Designing a nanobody against a RelE/ParE family toxin

The target is a type II toxin-antitoxin system RelE/ParE family toxin from Gammaproteobacteria: MANYPLRFQSRAEKDLAGLPRKDQIHIIKGITALQNNLFGDIKKLKSTHPEYRLRVGDYRILFEIVDSIIIIHRVGHRREIYR

The starting nanobody is: QVQLVESGGGLVQAGGSLRLSCAASGYTSDILLMGWFRQAPGKEREGVAAMFSTVSLALYADSVKGRFTISRDKGKNTVYLQMDSLKPEDTATYYCAAERLNSGEFGYDQWGQGTQVTVSS

Modelled complex:
Amino acid sequence: MANYPLRFQSRAEKDLAGLPRKDQIHIIKGITALQNNLFGDIKKLKSTHPEYRLRVGDYRILFEIVDSIIIIHRVGHRREIYR
Amino acid sequence: QVQLVESGGGLVQAGGSLRLSCAASGYTSDILLMGWFRQAPGKEREGVAAMFSTVSLALYADSVKGRFTISRDKGKNTVYLQMDSLKPEDTATYYCAAERLNSGEFGYDQWGQGTQVTVSS
């Protein structure tokens, strides 16, 4: 079973800190599950960086994978994350 | 299995400080969140502070914001609760708790035995 290390960029931590506690927990559970063989509702975005998106309810998590490390860039509501 | 061991409780005068520690041992790889609850006699258990294992993000009850600080050792499964400006109403048994990713339920599924904090006026 593949287990990917996680890193959070400072902006992603700030994004999370601004969310309600229940949503923070839900999102972080989804991100943690990603470490297990890339489990989750993932989409590769065309012509974007970072190129991957994880869906957790109404939230979207933007990430990349570099040398088998998951790097979390942004967390936000689906309407606000793609600005 | 995960074992949680609290330490650092005691008797302190109002306005004083205490530092609680909680060390997690055993199968710790799937710990999502570690934190502290407290229960005073005749009251319901309440959440005090918690910290995620995978991101530097802390959660606090409103009653302790600005007075209590949760932290953890870099690369270790030990969390600390620095309690400053203590008040008699902080008197309680303080429990360390952990939520694992694969518990099958939402909420904390591992608990310590508790440590007593008594704040005298």
């Amino acid at each position: 079973m593949a287990n990917y290390p996680l890193r959070f960029q400072s902006r992603a931590e700030k994004d999370l800190a601004g969310l309600p506690r229940k949503d923070q927990i839900h999102i972080i559970k989804g991100i943690t599950a990603l470490q297990n063989n890339l489990f989750g509702d993932i989409k590769k975005l065309k012509s974007t960086h970072p190129e991957y998106r994880l869906r957790v309810g109404d939230y979207r998590i933007l990430f990349e994978i570099v040398d088998s490390i998951i790097i979390i860039h942004r967390v936000g509501h689906r309407r606000e994350i793609y600005r | 299995q995960v074992q949680l061991v609290e330490s650092g409780g005691g008797l302190v005068q109002a306005g004083g400080s205490l530092r609680l520690s909680c060390a997690a041992s055993g199968y710790t790889s799937d710990i999502l969140l570690m934190g502290w609850f407290r229960q005073a006699p005749g009251k319901e258990r309440e959440g005090v502070a918690a910290m995620f294992s995978t991101v530097s993000l802390a959660l606090y009850a409103d009653s302790v914001k600005g007075r209590f600080t949760i932290s953890r050792d870099k690369g270790k499964n030990t969390v600390y609760l620095q309690m400053d400006s203590l008040k008699p109403e902080d008197t309680a048994t303080y429990y360390c708790a952990a939520e694992r990713l694969n518990s099958g339920e939402f909420g904390y599924d591992q608990w310590g035995q508790g440590t007593q904090v008594t704040v005298s006026s």

The site is mostly helical, combining hydrophobic L16, A17, I25, I28, I31 and A33 with charged E13, R21, K22 and K29 and polar Q24, T32 and Q35. A strand adds L6 and F8, and a loop adds N36. Numbering runs sequentially along each chain, with no antibody scheme. All structures and outcomes here are computed predictions, and real binding may differ.

The starting nanobody, our first working design, has no reliable pose and so no contacts to read. What happens with F106→E in its CDR3? Predicted binding is about the same. Trading a ring for a charge still leaves the pose unsettled, and F106 stays.

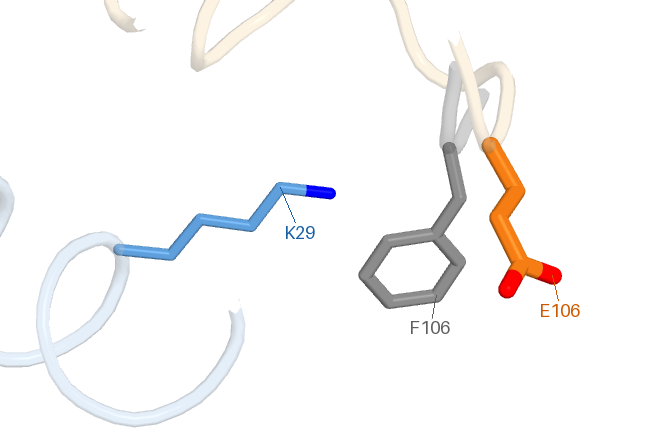
F106→E near target K29, with the old side chain gray, the new one orange and target residues blue. Throughout, dashed lines are the polar contacts of just the one model drawn; the discussion ignores those that don't recur across predictions.

What about T54→I in CDR2, also without known contacts? This variant is predicted to bind better and becomes the working design. A pose emerges, with I54 against the target's L6, F8, I28, I31 and T32. Replacing a hydroxyl with hydrocarbon probably suits this largely nonpolar patch.

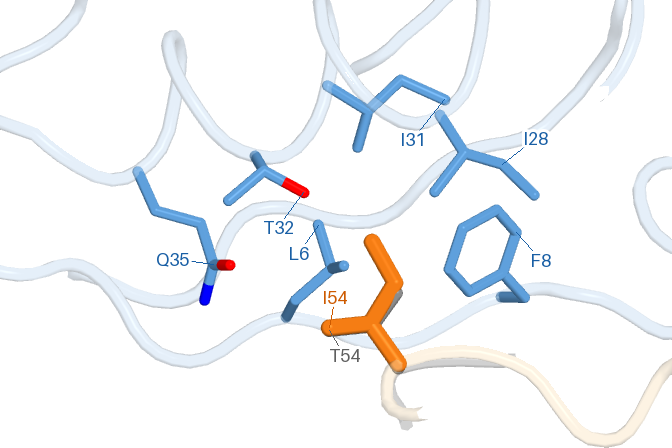
T54→I with target L6, F8, I28, I31, T32 and Q35.

In CDR3, E99 forms a salt bridge with the target's K29, while L101 rests on K29 and T32. How do E99→P and L101→I fare together? They underperform badly in silico, leaving no dependable pose. Proline may constrain the loop, or isoleucine's branching may fit poorly; we cannot separate the two.

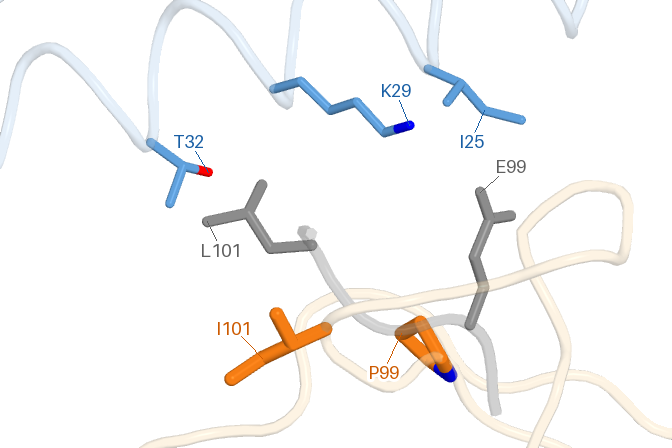
L101→I and E99→P overlaid on the earlier pose, with target I25, K29 and T32.

Suppose we pair L101→F, at that same contact, with F106→Y, where the old ring has no lasting contact? Predicted binding hardly moves, and neither is kept. F101 retains the target's K29 and T32 and adds A33, while Y106 stays unengaged. Position 101 apparently has room for a ring.

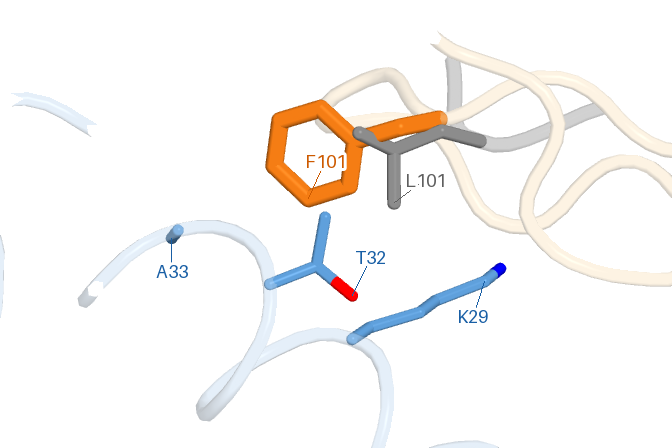
L101→F with target K29, T32 and A33.

The nanobody's F52, in CDR2, lies against the target's I25 and I28. What does F52→L do? The variant is predicted to bind far worse and loses its defined pose. Leucine is hydrophobic too, so the likely loss is the ring's broad, flat cover over the helix.

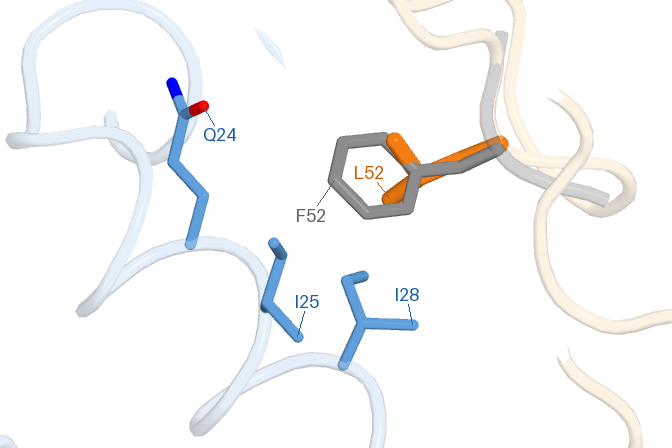
F52→L with target Q24, I25 and I28.

In CDR1, L32 touches the target's I28 and K29. What if L32→E accompanies F52→L? Predicted binding is again far worse, with no settled pose. A carboxylate might suit K29 but not I28, yet F52→L alone does comparable damage, so we learn little about glutamate.

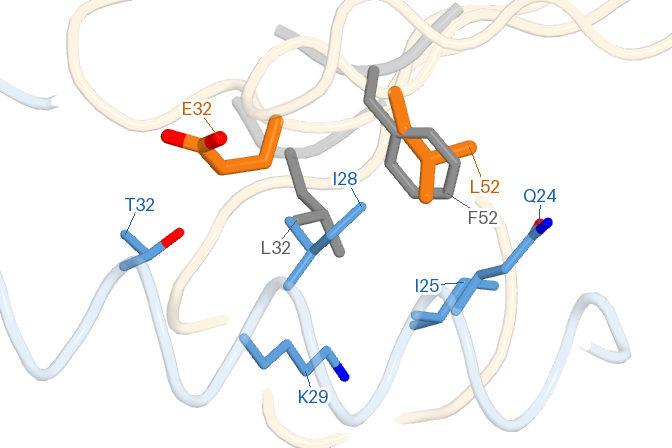
F52→L and L32→E overlaid on the earlier pose, with target Q24, I25, I28, K29 and T32.

The nanobody's L59 leans on the target's R21, S103 grazes K29, and Y108 has no regular partner. How does F52→L fare alongside L59→T, S103→N and Y108→L? This variant falls far behind in silico and cannot be placed reliably. Losing the ring at 52 could explain it all, and the other substitutions evidently do not compensate.

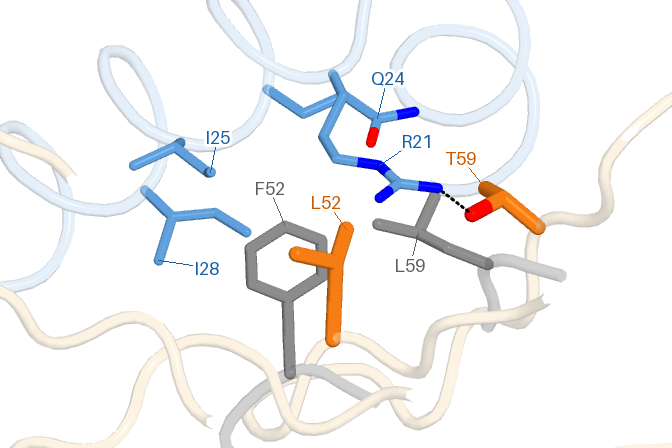
F52→L and L59→T with target R21, Q24, I25 and I28.

What does F106→Y do alone, given that F106 makes no consistent contact? Predicted binding stays level, and the working design stands. Tyrosine only brushes the target's H26 and K29, presumably too lightly to matter.

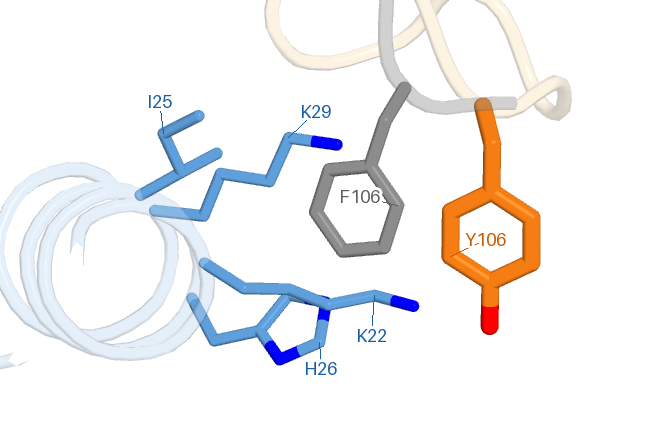
F106→Y with target K22, I25, H26 and K29.

And L32→I, where leucine meets the target's I28 and K29? It outperforms the working design in silico and is carried forward. I32 sits against K29 and T32. The two side chains are isomers, so the gain probably comes from shape, with the branch moved closer to the backbone.

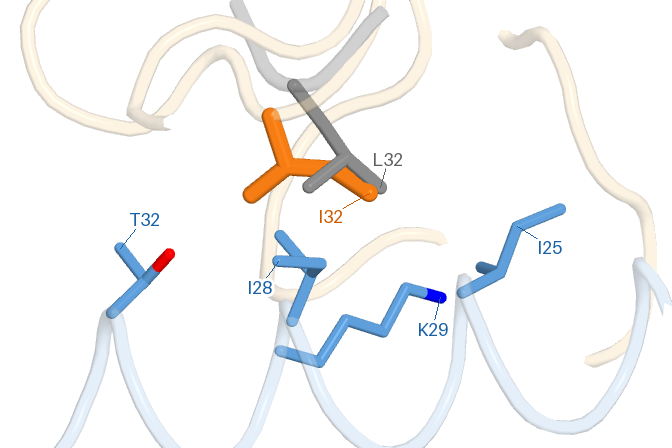
L32→I with target I25, I28, K29 and T32.

Now F52 covers the target's Q24, I25 and I28, I54 occupies the nonpolar patch, L59 meets R21, and R100 skims K29. What follows from F52→Y, I54→E, L59→F and R100→W? The variant is predicted to bind far worse, without a credible pose. Burying a charge at 54 is the natural suspect, though no substitution is isolated.

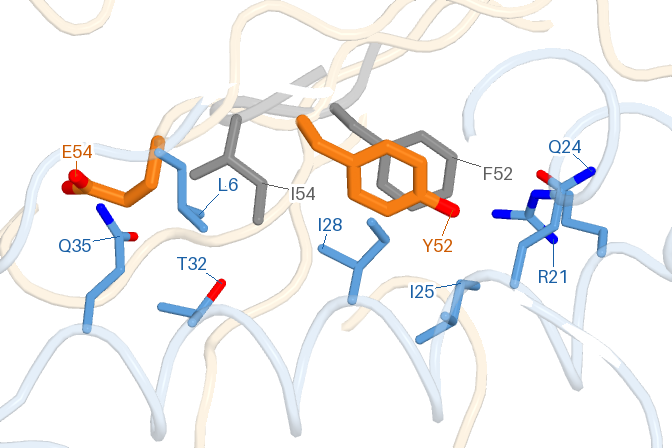
I54→E and F52→Y with target L6, R21, Q24, I25, I28, T32 and Q35.

E99 still pairs with the target's K29, and F106 remains free. How about E99→I with F106→D? The pair is predicted to bind better, and both join the working design. I99 packs against I25, and D106 lightly touches K22 and I25. Elsewhere, the nanobody's I32 gains contact with I28, and Y108 hydrogen-bonds to R21. The salt bridge is therefore dispensable here; new packing and an acid near basic residues may both help.

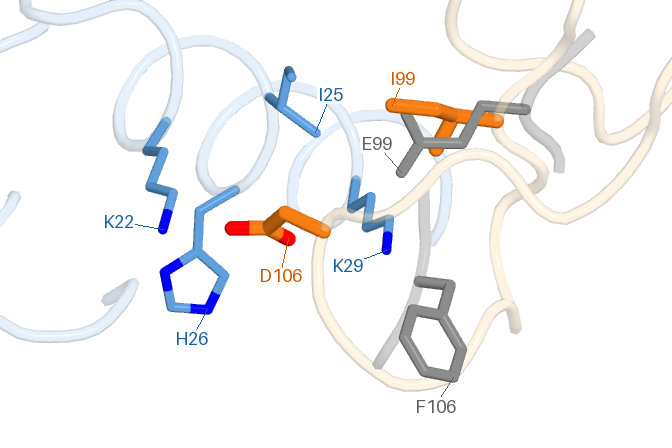
E99→I and F106→D with target K22, I25, H26 and K29.

With Y108 hydrogen-bonded to the target's R21, what comes of Y108→D? It underperforms in silico. D108 finds no stable contact, probably because aspartate is too short to reach the arginine, however suitable its charge.

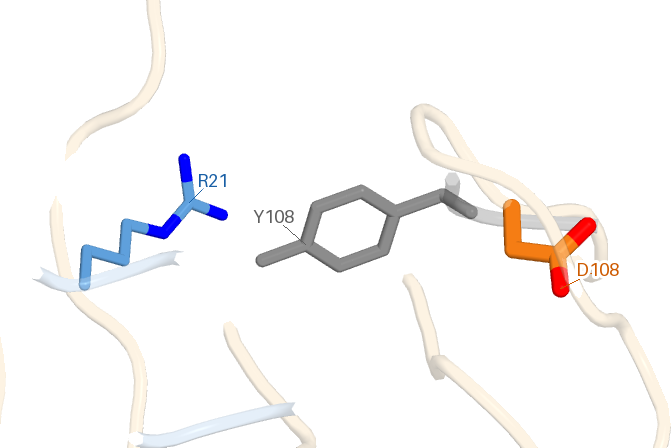
Y108→D with target R21.

The nanobody's I32 now touches the target's I28, K29 and T32, sharing the last two with L101. What do I32→W and L101→Y bring? Predicted binding drops steeply, and the pose becomes uncertain. Since phenylalanine was tolerated at 101, crowding by tryptophan seems likelier, although tyrosine may contribute.

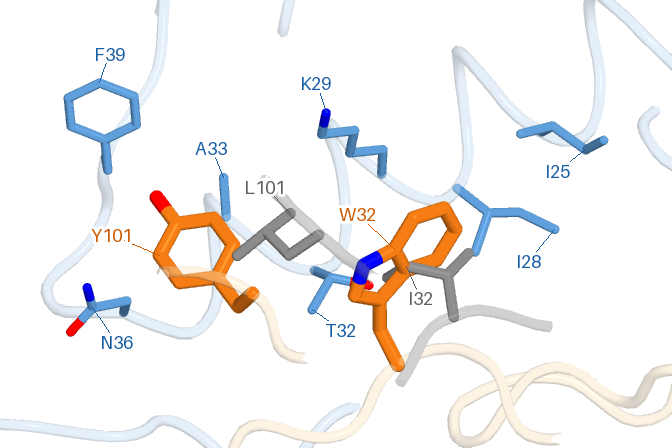
I32→W and L101→Y with target I25, I28, K29, T32, A33, N36 and F39.

I54 contacts the target's L6, F8, I28 and I31, whereas E105 in CDR3 only grazes K29. How does I54→T with E105→H compare? It is predicted to bind far worse, with no clear pose. This mirrors the earlier gain from isoleucine and suggests that 54 is an anchor, though histidine's share is unknown.

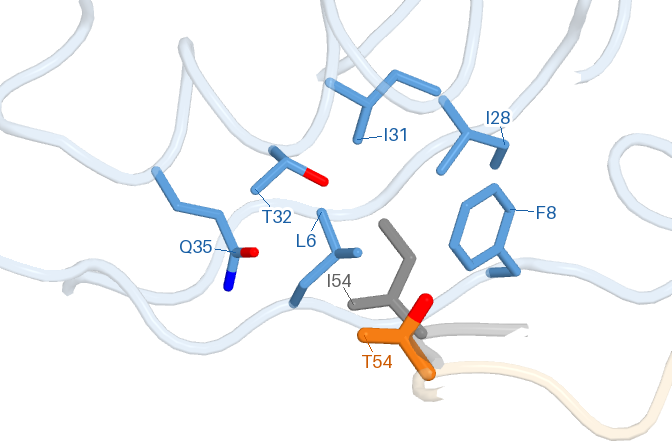
I54→T overlaid on the earlier pose, with target L6, F8, I28, I31, T32 and Q35.

F52 covers the target's Q24, I25 and I28, L57 in CDR2 rests on L16 and A17, and D30 and G107 have no steady partners. What about D30→S, F52→Y, L57→I and G107→E? This variant outperforms the working design in silico and replaces it. Y52 keeps the ring's packing and adds a hydrogen bond to Q24, I57 keeps leucine's contacts, and S30 and E107 remain unengaged. D106 gains a salt bridge to R21, while Y108 loses its bond there. The new polar contacts plausibly help, but credit belongs to the group. Tyrosine's earlier poor showing probably reflects its companions.

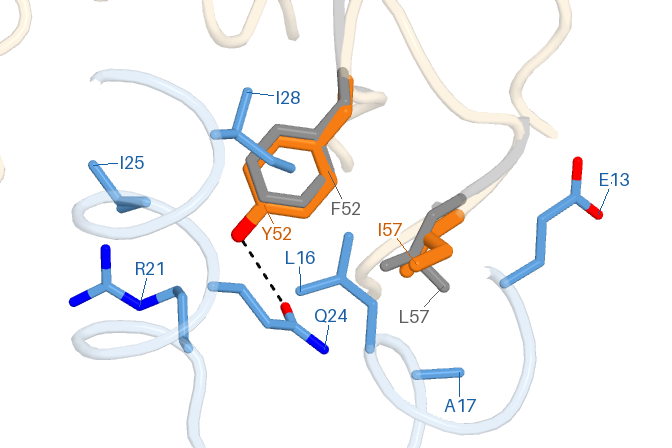
F52→Y and L57→I with target E13, L16, A17, R21, Q24, I25 and I28.

The nanobody's S29 brushes the target's T32, I57 meets L16 and A17, L101 meets K29 and T32, and S103 bonds to K29 through its backbone. What happens with S29→T, I57→M, L101→D and S103→E? The result is far worse in silico. M57 adds Q24, but D101 keeps only slight contact, and T29 and E103 disengage. The backbone bonds from 103 and G104 to K29 vanish, I32 leaves T32, and D106 switches its salt bridge from R21 to K29. The added acids may rearrange CDR3.

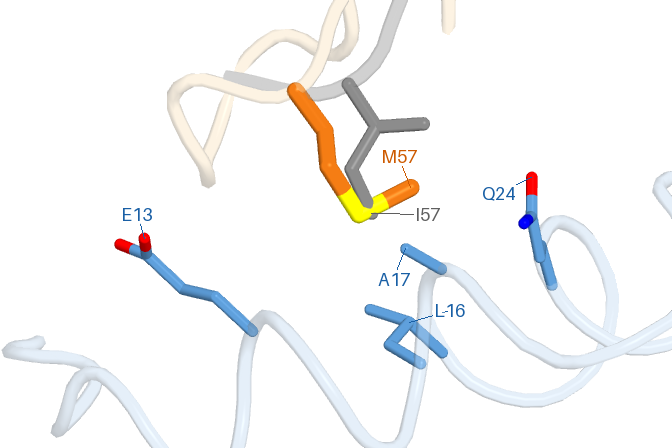
I57→M with target E13, L16, A17 and Q24.

What does L101→P do alone, where leucine lies across the target's K29 and T32? It is predicted to bind worse. Proline hardly reaches K29 and loses T32, suggesting that this position needs a longer nonpolar side chain.

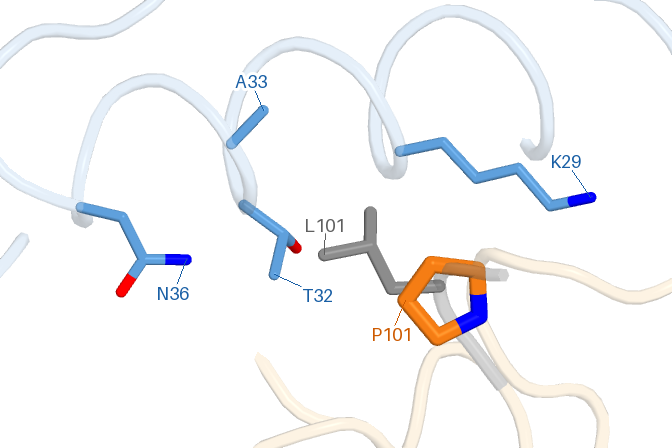
L101→P with target K29, T32, A33 and N36.

I32, Y52 and L101 line the target's helix from Q24 to T32, while D106 pairs with R21 and touches K22. How do I32→L, Y52→V, L101→R and D106→F fare? Predicted binding is far worse, and no trustworthy pose remains. The variant reverses a favorable substitution, removes the ring at 52, puts a positive charge near K29 and gives up a salt bridge; any of these could contribute.

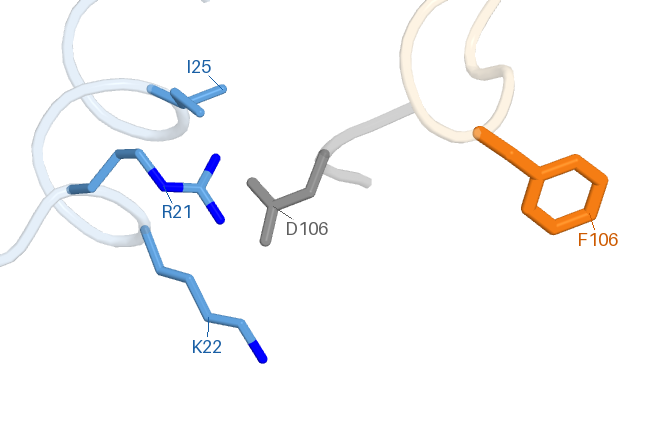
D106→F overlaid on the earlier pose, with target R21, K22 and I25.

The best design carries D30→S, L32→I, F52→Y, T54→I, L57→I, E99→I, F106→D and G107→E. It has a confidently modelled interface and is predicted to bind far better than the start.

Its sequence is: QVQLVESGGGLVQAGGSLRLSCAASGYTSSIILMGWFRQAPGKEREGVAAMYSIVSIALYADSVKGRFTISRDKGKNTVYLQMDSLKPEDTATYYCAAIRLNSGEDEYDQWGQGTQVTVSS

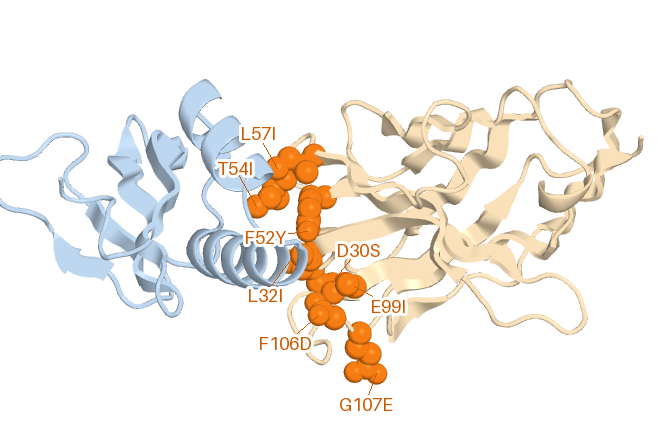
The whole final complex, with the target pale blue, the nanobody pale orange and side chains that differ from the start as orange spheres.

So what does this target want? The predictions favor a hydrophobic CDR2, with isoleucine at 54 against the target's L6, F8, I28 and I31, and an aromatic ring at 52 over I25 and I28, where tyrosine can also bond to Q24. The nanobody's V55, I57 and L59 extend that surface over F8, E13, L16, A17 and R21, though none was tested alone.

Around the target's K29 and T32, the predictions favor isoleucine at 32 and leucine or phenylalanine at 101. In the final model, the backbone at 103 and 104 bonds to K29, and aspartate at 106 pairs with R21. The substitutions to avoid are a smaller aliphatic residue at 52, a polar one at 54, proline at 101 and, while Y108 bonds to R21, aspartate at 108. On less direct evidence, the same goes for great bulk at 32 and charge at 101.